# Fitting an antibody to the strand face of an ATP synthase epsilon chain

An exposed set of beta strands poses a mixed chemical problem. At this site on the ATP synthase epsilon chain from Planctomycetota, a charged glutamate, small hydrophobic side chains and many polar groups lie close together. A binder has to cover them while replacing the hydrogen bonds they would otherwise make with water.

The target sequence: MAQSKGIELVVVTPERQVLSQTVHSVVIPAHDGELGVLPGRASLMCELGIGQLRYSDAAGEHRLFIDGGFAQVHQNSVAVLTTRALSSGEITDDLIRGEESAESGAAARPAAQRQLAHRRVSVMRALRPTRR

The starting antibody Fv: VH: QVQLVQSGAEVKKPGSSVKVSCKAFGGSISDLYLSWVRQAPGQGLEWMGRIIPLIGITNYAQKFQGRVTLIADKSTNTAYMELSSLRSEDTAVYYCAGTLIGDSWTGLTIWGQGTMVTVSS VL: DIQMTQSPSSLSASVGDRVTITCRASQGISDFLAWYQQKPEKAPKSLIYAADTLQSGVPSRFSGSGSGTDFTLTISSLQPEDFATYYCQQLSSVPRTFGGGTKVEIK

A model of the two together, with the target as the first chain:
Amino acid sequence: MAQSKGIELVVVTPERQVLSQTVHSVVIPAHDGELGVLPGRASLMCELGIGQLRYSDAAGEHRLFIDGGFAQVHQNSVAVLTTRALSSGEITDDLIRGEESAESGAAARPAAQRQLAHRRVSVMRALRPTRR
Amino acid sequence: QVQLVQSGAEVKKPGSSVKVSCKAFGGSISDLYLSWVRQAPGQGLEWMGRIIPLIGITNYAQKFQGRVTLIADKSTNTAYMELSSLRSEDTAVYYCAGTLIGDSWTGLTIWGQGTMVTVSS
Amino acid sequence: DIQMTQSPSSLSASVGDRVTITCRASQGISDFLAWYQQKPEKAPKSLIYAADTLQSGVPSRFSGSGSGTDFTLTISSLQPEDFATYYCQQLSSVPRTFGGGTKVEIK
Repeated sequence: MAQSKGIELVVVTPERQVLSQTVHSVVIPAHDGELGVLPGRASLMCELGIGQLRYSDAAGEHRLFIDGGFAQVHQNSVAVLTTRALSSGEITDDLIRGEESAESGAAARPAAQRQLAHRRVSVMRALRPTRR
Repeated sequence: QVQLVQSGAEVKKPGSSVKVSCKAFGGSISDLYLSWVRQAPGQGLEWMGRIIPLIGITNYAQKFQGRVTLIADKSTNTAYMELSSLRSEDTAVYYCAGTLIGDSWTGLTIWGQGTMVTVSS
Repeated sequence: DIQMTQSPSSLSASVGDRVTITCRASQGISDFLAWYQQKPEKAPKSLIYAADTLQSGVPSRFSGSGSGTDFTLTISSLQPEDFATYYCQQLSSVPRTFGGGTKVEIK
């Protein structure tokens, strides 16, 4: 029973609630690595990096692009607060090209900013739908 | 164990608003996942919305979007449901119901006694 | 939104009968399904969560099954106190919609 509990997953941007769903598992892209969330976990607040939020339900595994932010994990409740959350289908060639232009322009900026721009492109490319 | 006690019955005119209270006893409202559910006479249960006070999240059914507001007041340990622009179709018993935040996946295990709201011309 | 179709809308049964109520979701909800019992002029009472797990204090004559889209509530031997209306609710996503209900009446 404990291992089959549900997790309340809510993903929010300043503009909208992107996802509000009960799921079986969640892996969040913490600032310094991935963090799996299992039922019964004690409360924590964690800073998010740029990465994939992964979660699973009966239909399989799902993934969202997450552009930093924070996650609050409280027992079987996970709230992800991020500036941007995009599904695989929302990541288009035009969007990636826009991020690539920002990456090139970031070359005149501090190394940390260039790393973030590069990271966004890398994660978005990894989330692209497979060719049809 | 947490108990939810609701405010008394109300009779309202069309076009007015109603605010139903739901006070928690035996626990903090901040530890709850709270939903509001209504039931018109002789009809089934209708989910109106939910509030998760701990993280400040509300969601409303599309039917009620723009007319319903859910509020949690931690200082009085009381939740409120306000429904505006009342019509005769809003005549119903209104329930607050919930569970502990970590158990939201188990459904609504704690129910208030219900509040009858009658909208008559 | 996920639609929950519950059937039958009503049924008549005798004490001792086996009663089966079904609930169908318009899209997959895993096992995130709860069942409630409501008696006239009373608030609903939670019976089952996760499609098949009885809430504390619920008699063993109640059972649930299913996953995905098709779910069943069974009362193995109906008792006088079981005459009530039964509702399913999906808990997978918001809005957390209810089925239309099944009224179980004494014959």

Residues are numbered sequentially along each chain. All structures and binding outcomes here were computed, with nothing measured in a laboratory.

In the starting model, heavy-chain R50 and light-chain R96 formed salt bridges with target E8. Heavy-chain loops reached target V10, Q17 and the stretch from H74 to A79, while the light chain lay along target T22 to H24. Each trial was compared with the parent sequence, meaning the best design up to that point.

## 1. Heavy-chain position 50

Mutating R to Y at heavy-chain position 50 sharply decreased predicted affinity. The arginine had paired with target E8 and hydrogen-bonded to target S20, and the variant could not be placed reliably. Losing the charge may have mattered in this background, but no dependable structure showed why.

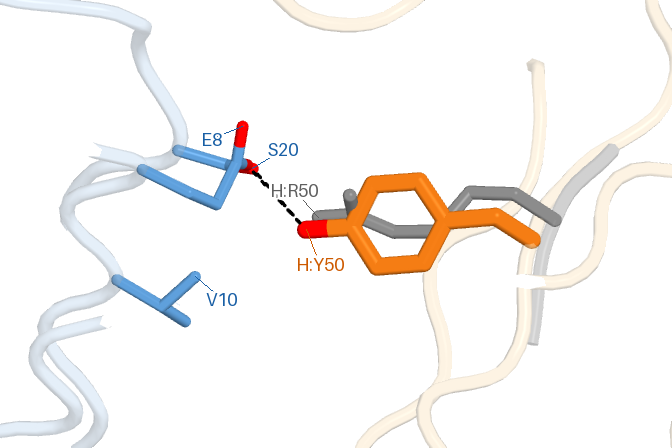
Heavy-chain R to Y at position 50 near target E8, V10 and S20, with the old side chain gray, the new one orange and target residues blue. These views use one predicted model apiece and draw its polar contacts as dashes; the text goes by what most predictions agree on, which may be fewer bonds.

## 2. Light-chain position 30

With S to D at light-chain position 30, predicted affinity stayed about level. Serine had hydrogen-bonded to target H24, whereas aspartate bonded to the backbone of target A58. Both rested against A58, so one polar contact apparently substituted for another.

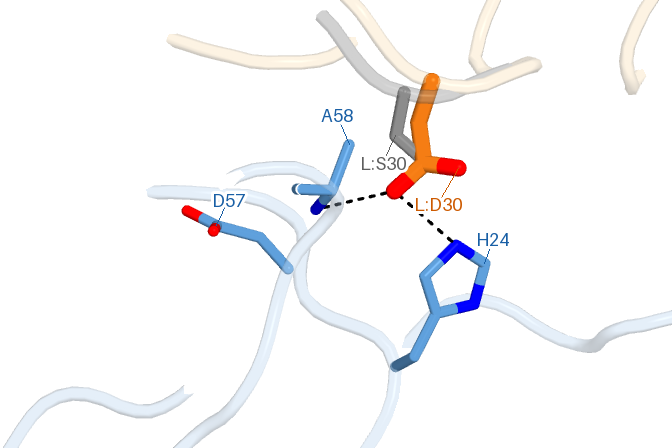
Light-chain S to D at position 30, beside target H24, D57 and A58.

## 3. Heavy-chain positions 33, 57 and 105, light-chain position 91

Heavy-chain Y to A at position 33, I to F at position 57 and W to F at position 105, together with light-chain L to T at position 91, greatly lowered predicted affinity. The original residues had contacted target E8, V10, K5 and G6, and T22, respectively. No trustworthy complex emerged, and the blame could not be assigned to one mutation.

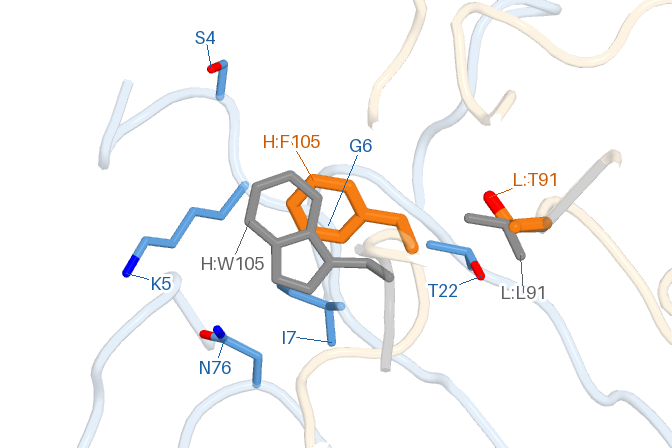
Heavy-chain W to F at position 105 and light-chain L to T at position 91, laid onto the parent's pose near target S4 to I7, T22 and N76.

## 4. Light-chain position 32

Changing F to W at light-chain position 32 made little difference to predicted affinity. Both rings covered target G6, T22, V23 and H24, suggesting that phenylalanine already supplied enough surface.

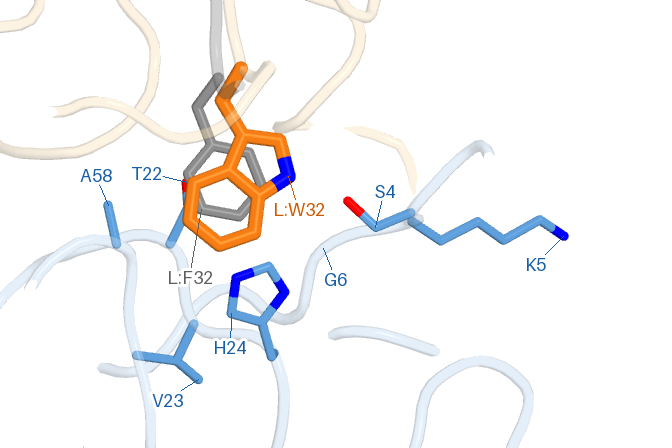
Light-chain F to W at position 32, with target S4 to G6, T22 to H24 and A58.

## 5. Light-chain position 91

L to S at light-chain position 91 was expected to hurt binding badly. Leucine had bonded to target T22 through its backbone, which serine also has, so that contact did not explain the loss. The variant's placement was uncertain, but the hydrophobic side chain may have been supporting the loop's shape.

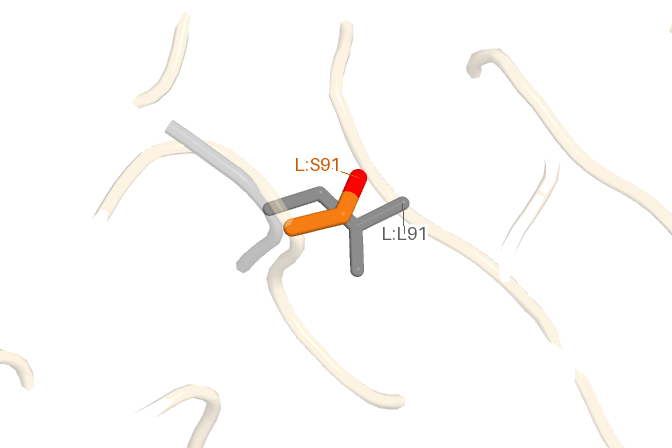
Light-chain L to S at position 91, with no target residue close enough to be drawn.

## 6. Light-chain position 30

Predicted affinity held steady after S to A at light-chain position 30. Alanine kept the contact with target A58 but could not hydrogen-bond to target H24, implying that this bond contributed little.

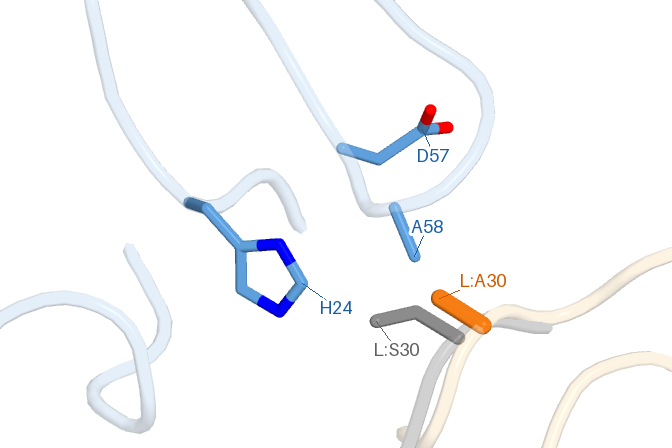
Light-chain S to A at position 30, next to target H24, D57 and A58.

## 7. Heavy-chain position 55

Replacing I with W at heavy-chain position 55 increased predicted affinity. Isoleucine had packed against only target A79. Tryptophan spread across target Q72, S77, V78 and A79 and hydrogen-bonded to Q72, so its broad ring and polar NH seemed well matched to this mixed surface.

Elsewhere, heavy-chain I101 gained a backbone bond to target S77, and heavy-chain W105 reached target S4. Heavy-chain R50 lost its salt bridge and replaced heavy-chain N59 as a partner of target Q17. W55 was carried forward.

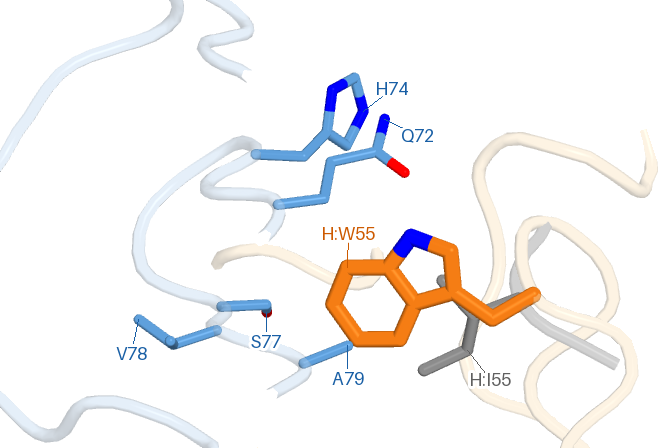
Heavy-chain I to W at position 55, among target Q72, H74 and S77 to A79.

## 8. Light-chain position 30

S to I at light-chain position 30 decreased predicted affinity. Isoleucine traded the hydrogen bond to target H24 for packing against target H24, D57 and A58. Since alanine had lost that bond harmlessly, the likelier problem was a bulky, branched hydrophobe beside polar groups.

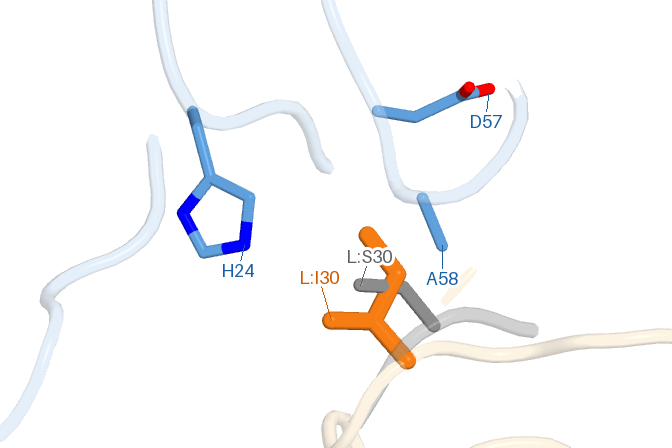
Light-chain S to I at position 30, alongside target H24, D57 and A58.

## 9. Light-chain position 93

S to Y at light-chain position 93 was expected to help binding. Serine had only grazed target S20 and Q21, while tyrosine lay against Q21, probably making use of uncovered surface. Heavy-chain R50 also regained its salt bridge with target E8, and heavy-chain N59 its bond to target Q17. Y93 joined W55 in the parent sequence.

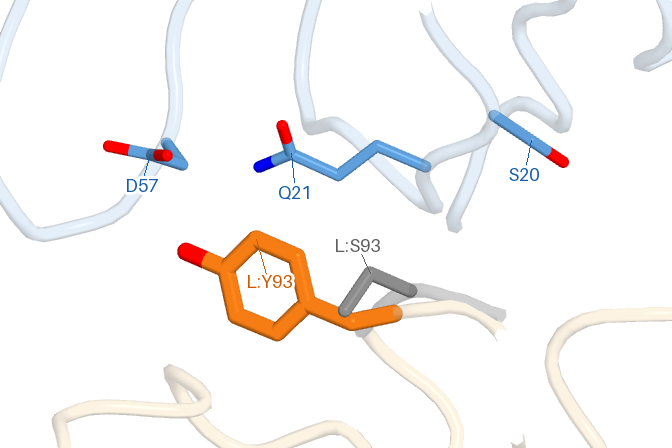
Light-chain S to Y at position 93, near target S20, Q21 and D57.

## 10. Heavy-chain position 54

Swapping L for F at heavy-chain position 54 left predicted affinity essentially unchanged. The ring kept leucine's contact with target H74 and added target Q72, but heavy-chain I101 lost its backbone bond to target S77. These changes may have cancelled, and the parent sequence kept leucine.

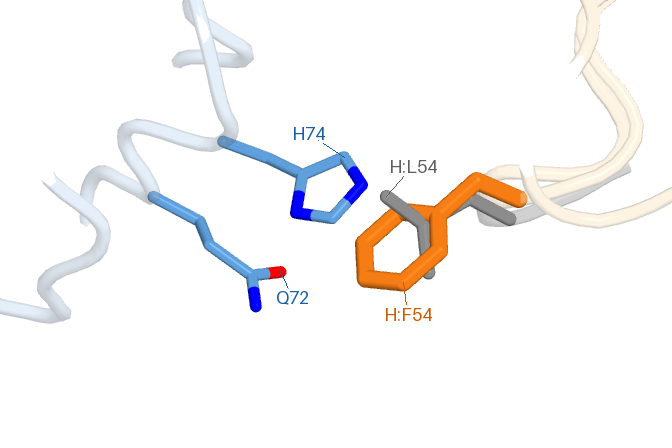
Heavy-chain L to F at position 54, facing target Q72 and H74.

## 11. Heavy-chain position 101

I to L at heavy-chain position 101 had no clear effect on predicted affinity. Leucine preserved the packing and backbone bond at target S77 and also reached target H74. Meanwhile, heavy-chain R50 lost its salt bridge and heavy-chain W55 its packing on target Q72, possibly offsetting that addition. The mutation was not kept.

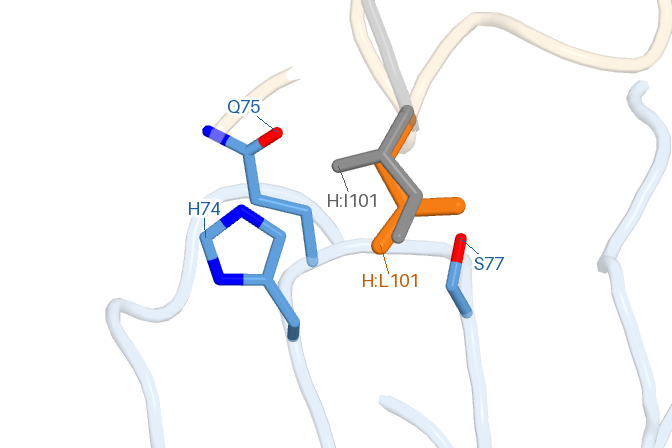
Heavy-chain I to L at position 101, with target H74, Q75 and S77.

## 12. Light-chain position 32

F to Y at light-chain position 32 was expected to neither help nor hurt. Tyrosine added a hydrogen bond to target H24 but lost touch with target V23. The heavy chain also lost its R50 salt bridge and N59 hydrogen bond. All three aromatic residues tried here thus performed similarly.

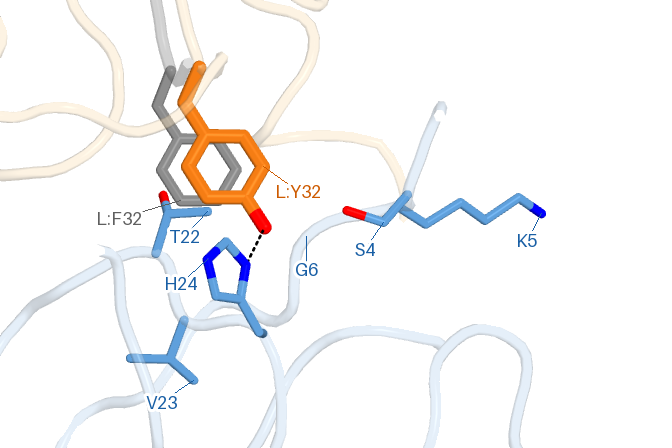
Light-chain F to Y at position 32, beside target S4 to G6 and T22 to H24.

## 13. Heavy-chain position 33

Predicted affinity barely moved with Y to F at heavy-chain position 33. Either ring packed against target E8, so the hydroxyl appeared dispensable, although heavy-chain G102 lost a backbone bond to target Q75.

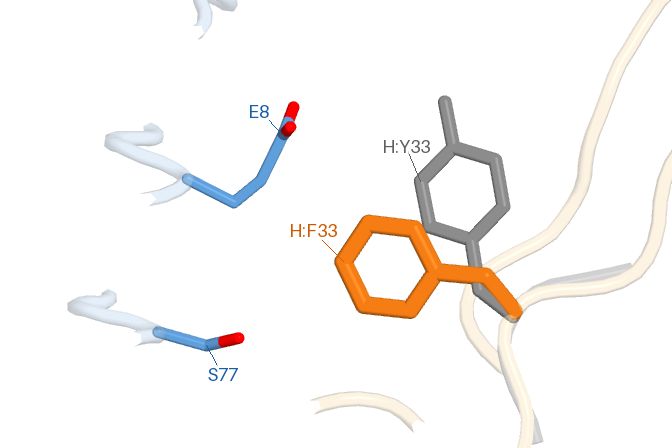
Heavy-chain Y to F at position 33, near target E8 and S77.

## 14. Heavy-chain positions 50, 54, 101 and 103

Combining heavy-chain R to Y at position 50, L to F at position 54, I to L at position 101 and D to R at position 103 increased predicted affinity. Y50 gave up the salt bridge but hydrogen-bonded to target Q17 and S20 and packed against S20. F54 covered target Q72 and H74, and L101 met target Q75 and S77. Neither residue at position 103 made a lasting target contact. Nearby, heavy-chain W55 reached target H74, and heavy-chain G102 now bonded to the backbone of target Q75.

All four were carried forward, though none could be credited individually. Y50 had been very costly in trial 1, so its effect apparently depended on the surrounding sequence, which now also included heavy-chain W55 and light-chain Y93.

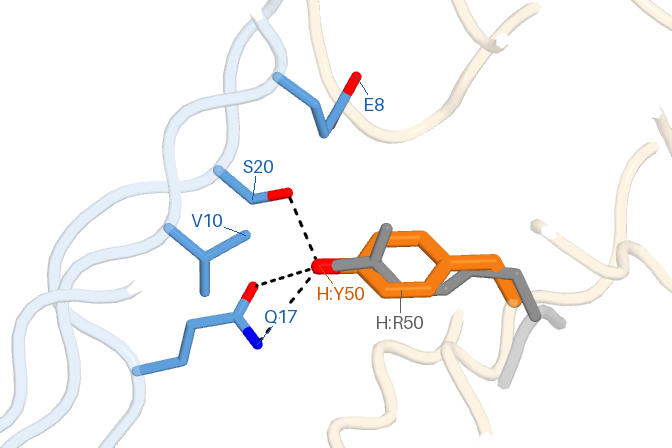
Heavy-chain R to Y at position 50, with target E8, V10, Q17 and S20.

## 15. Heavy-chain position 54, light-chain positions 30, 92 and 93

Heavy-chain F to W at position 54, with light-chain S to D at position 30, S to T at position 92 and Y to A at position 93, caused a large decrease in predicted affinity. Heavy-chain W54 retained target H74 but lost Q72. Light-chain D30 and T92 preserved the hydrogen bonds to target H24 and T22, while light-chain A93 left target Q21 and merely brushed S20. Removing the tyrosine was a plausible cause given trial 9, but its effect was not isolated here.

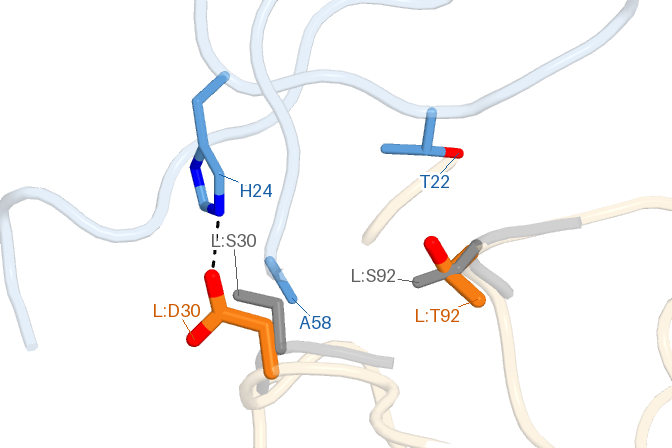
Light-chain S to D at position 30 and S to T at position 92, near target T22, H24 and A58.

## 16. Heavy-chain position 105

After W to N at heavy-chain position 105, predicted affinity fell steeply. Tryptophan had covered target S4, K5 and G6 and hydrogen-bonded to the G6 backbone. Asparagine offered just a bond to S4, and other packing against target K5, E8 and Q75 disappeared. Glycine leaves its backbone accessible to a flat ring, which may explain why the small amide was a poor substitute.

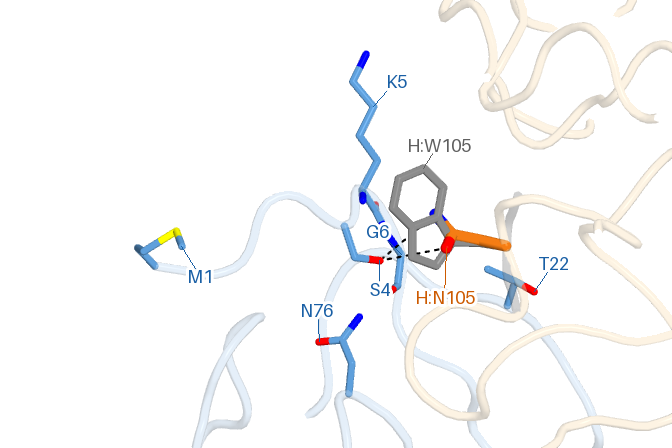
Heavy-chain W to N at position 105, with target M1, S4 to G6, T22 and N76.

## What this target wants

The best design came from trial 14, with a confidently modelled interface and far higher predicted affinity than the start. It carried heavy-chain Y50, F54, W55, L101 and R103, plus light-chain Y93.

The final sequence: VH: QVQLVQSGAEVKKPGSSVKVSCKAFGGSISDLYLSWVRQAPGQGLEWMGYIIPFWGITNYAQKFQGRVTLIADKSTNTAYMELSSLRSEDTAVYYCAGTLLGRSWTGLTIWGQGTMVTVSS VL: DIQMTQSPSSLSASVGDRVTITCRASQGISDFLAWYQQKPEKAPKSLIYAADTLQSGVPSRFSGSGSGTDFTLTISSLQPEDFATYYCQQLSYVPRTFGGGTKVEIK

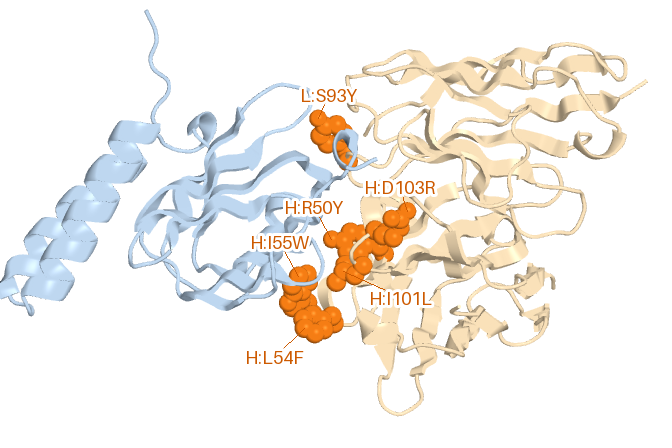
The whole final complex, with the target pale blue, the binder pale orange and side chains that differ from the start as orange spheres.

The predictions favored broad aromatic coverage, most clearly heavy-chain W55 over target Q72 and S77 to A79, heavy-chain W105 over target S4 to G6, and light-chain Y93 against target Q21. Light-chain position 32 accepted F, W or Y, and heavy-chain position 33 accepted Y or F.

Polar contacts completed the modelled interface. Light-chain R96 and heavy-chain S104 engaged target E8, the backbones of light-chain L91 and S92 held target T22, and heavy-chain T58 and N59 met target Q17, although most of these positions were never varied. Tyrosine at heavy-chain position 50 was favored only alongside other mutations.

The predictions argued against small polar replacements for heavy-chain W105 or light-chain L91, and against isoleucine at light-chain position 30, where S, A and D were tolerated. Extra contacts alone did not guarantee higher predicted affinity.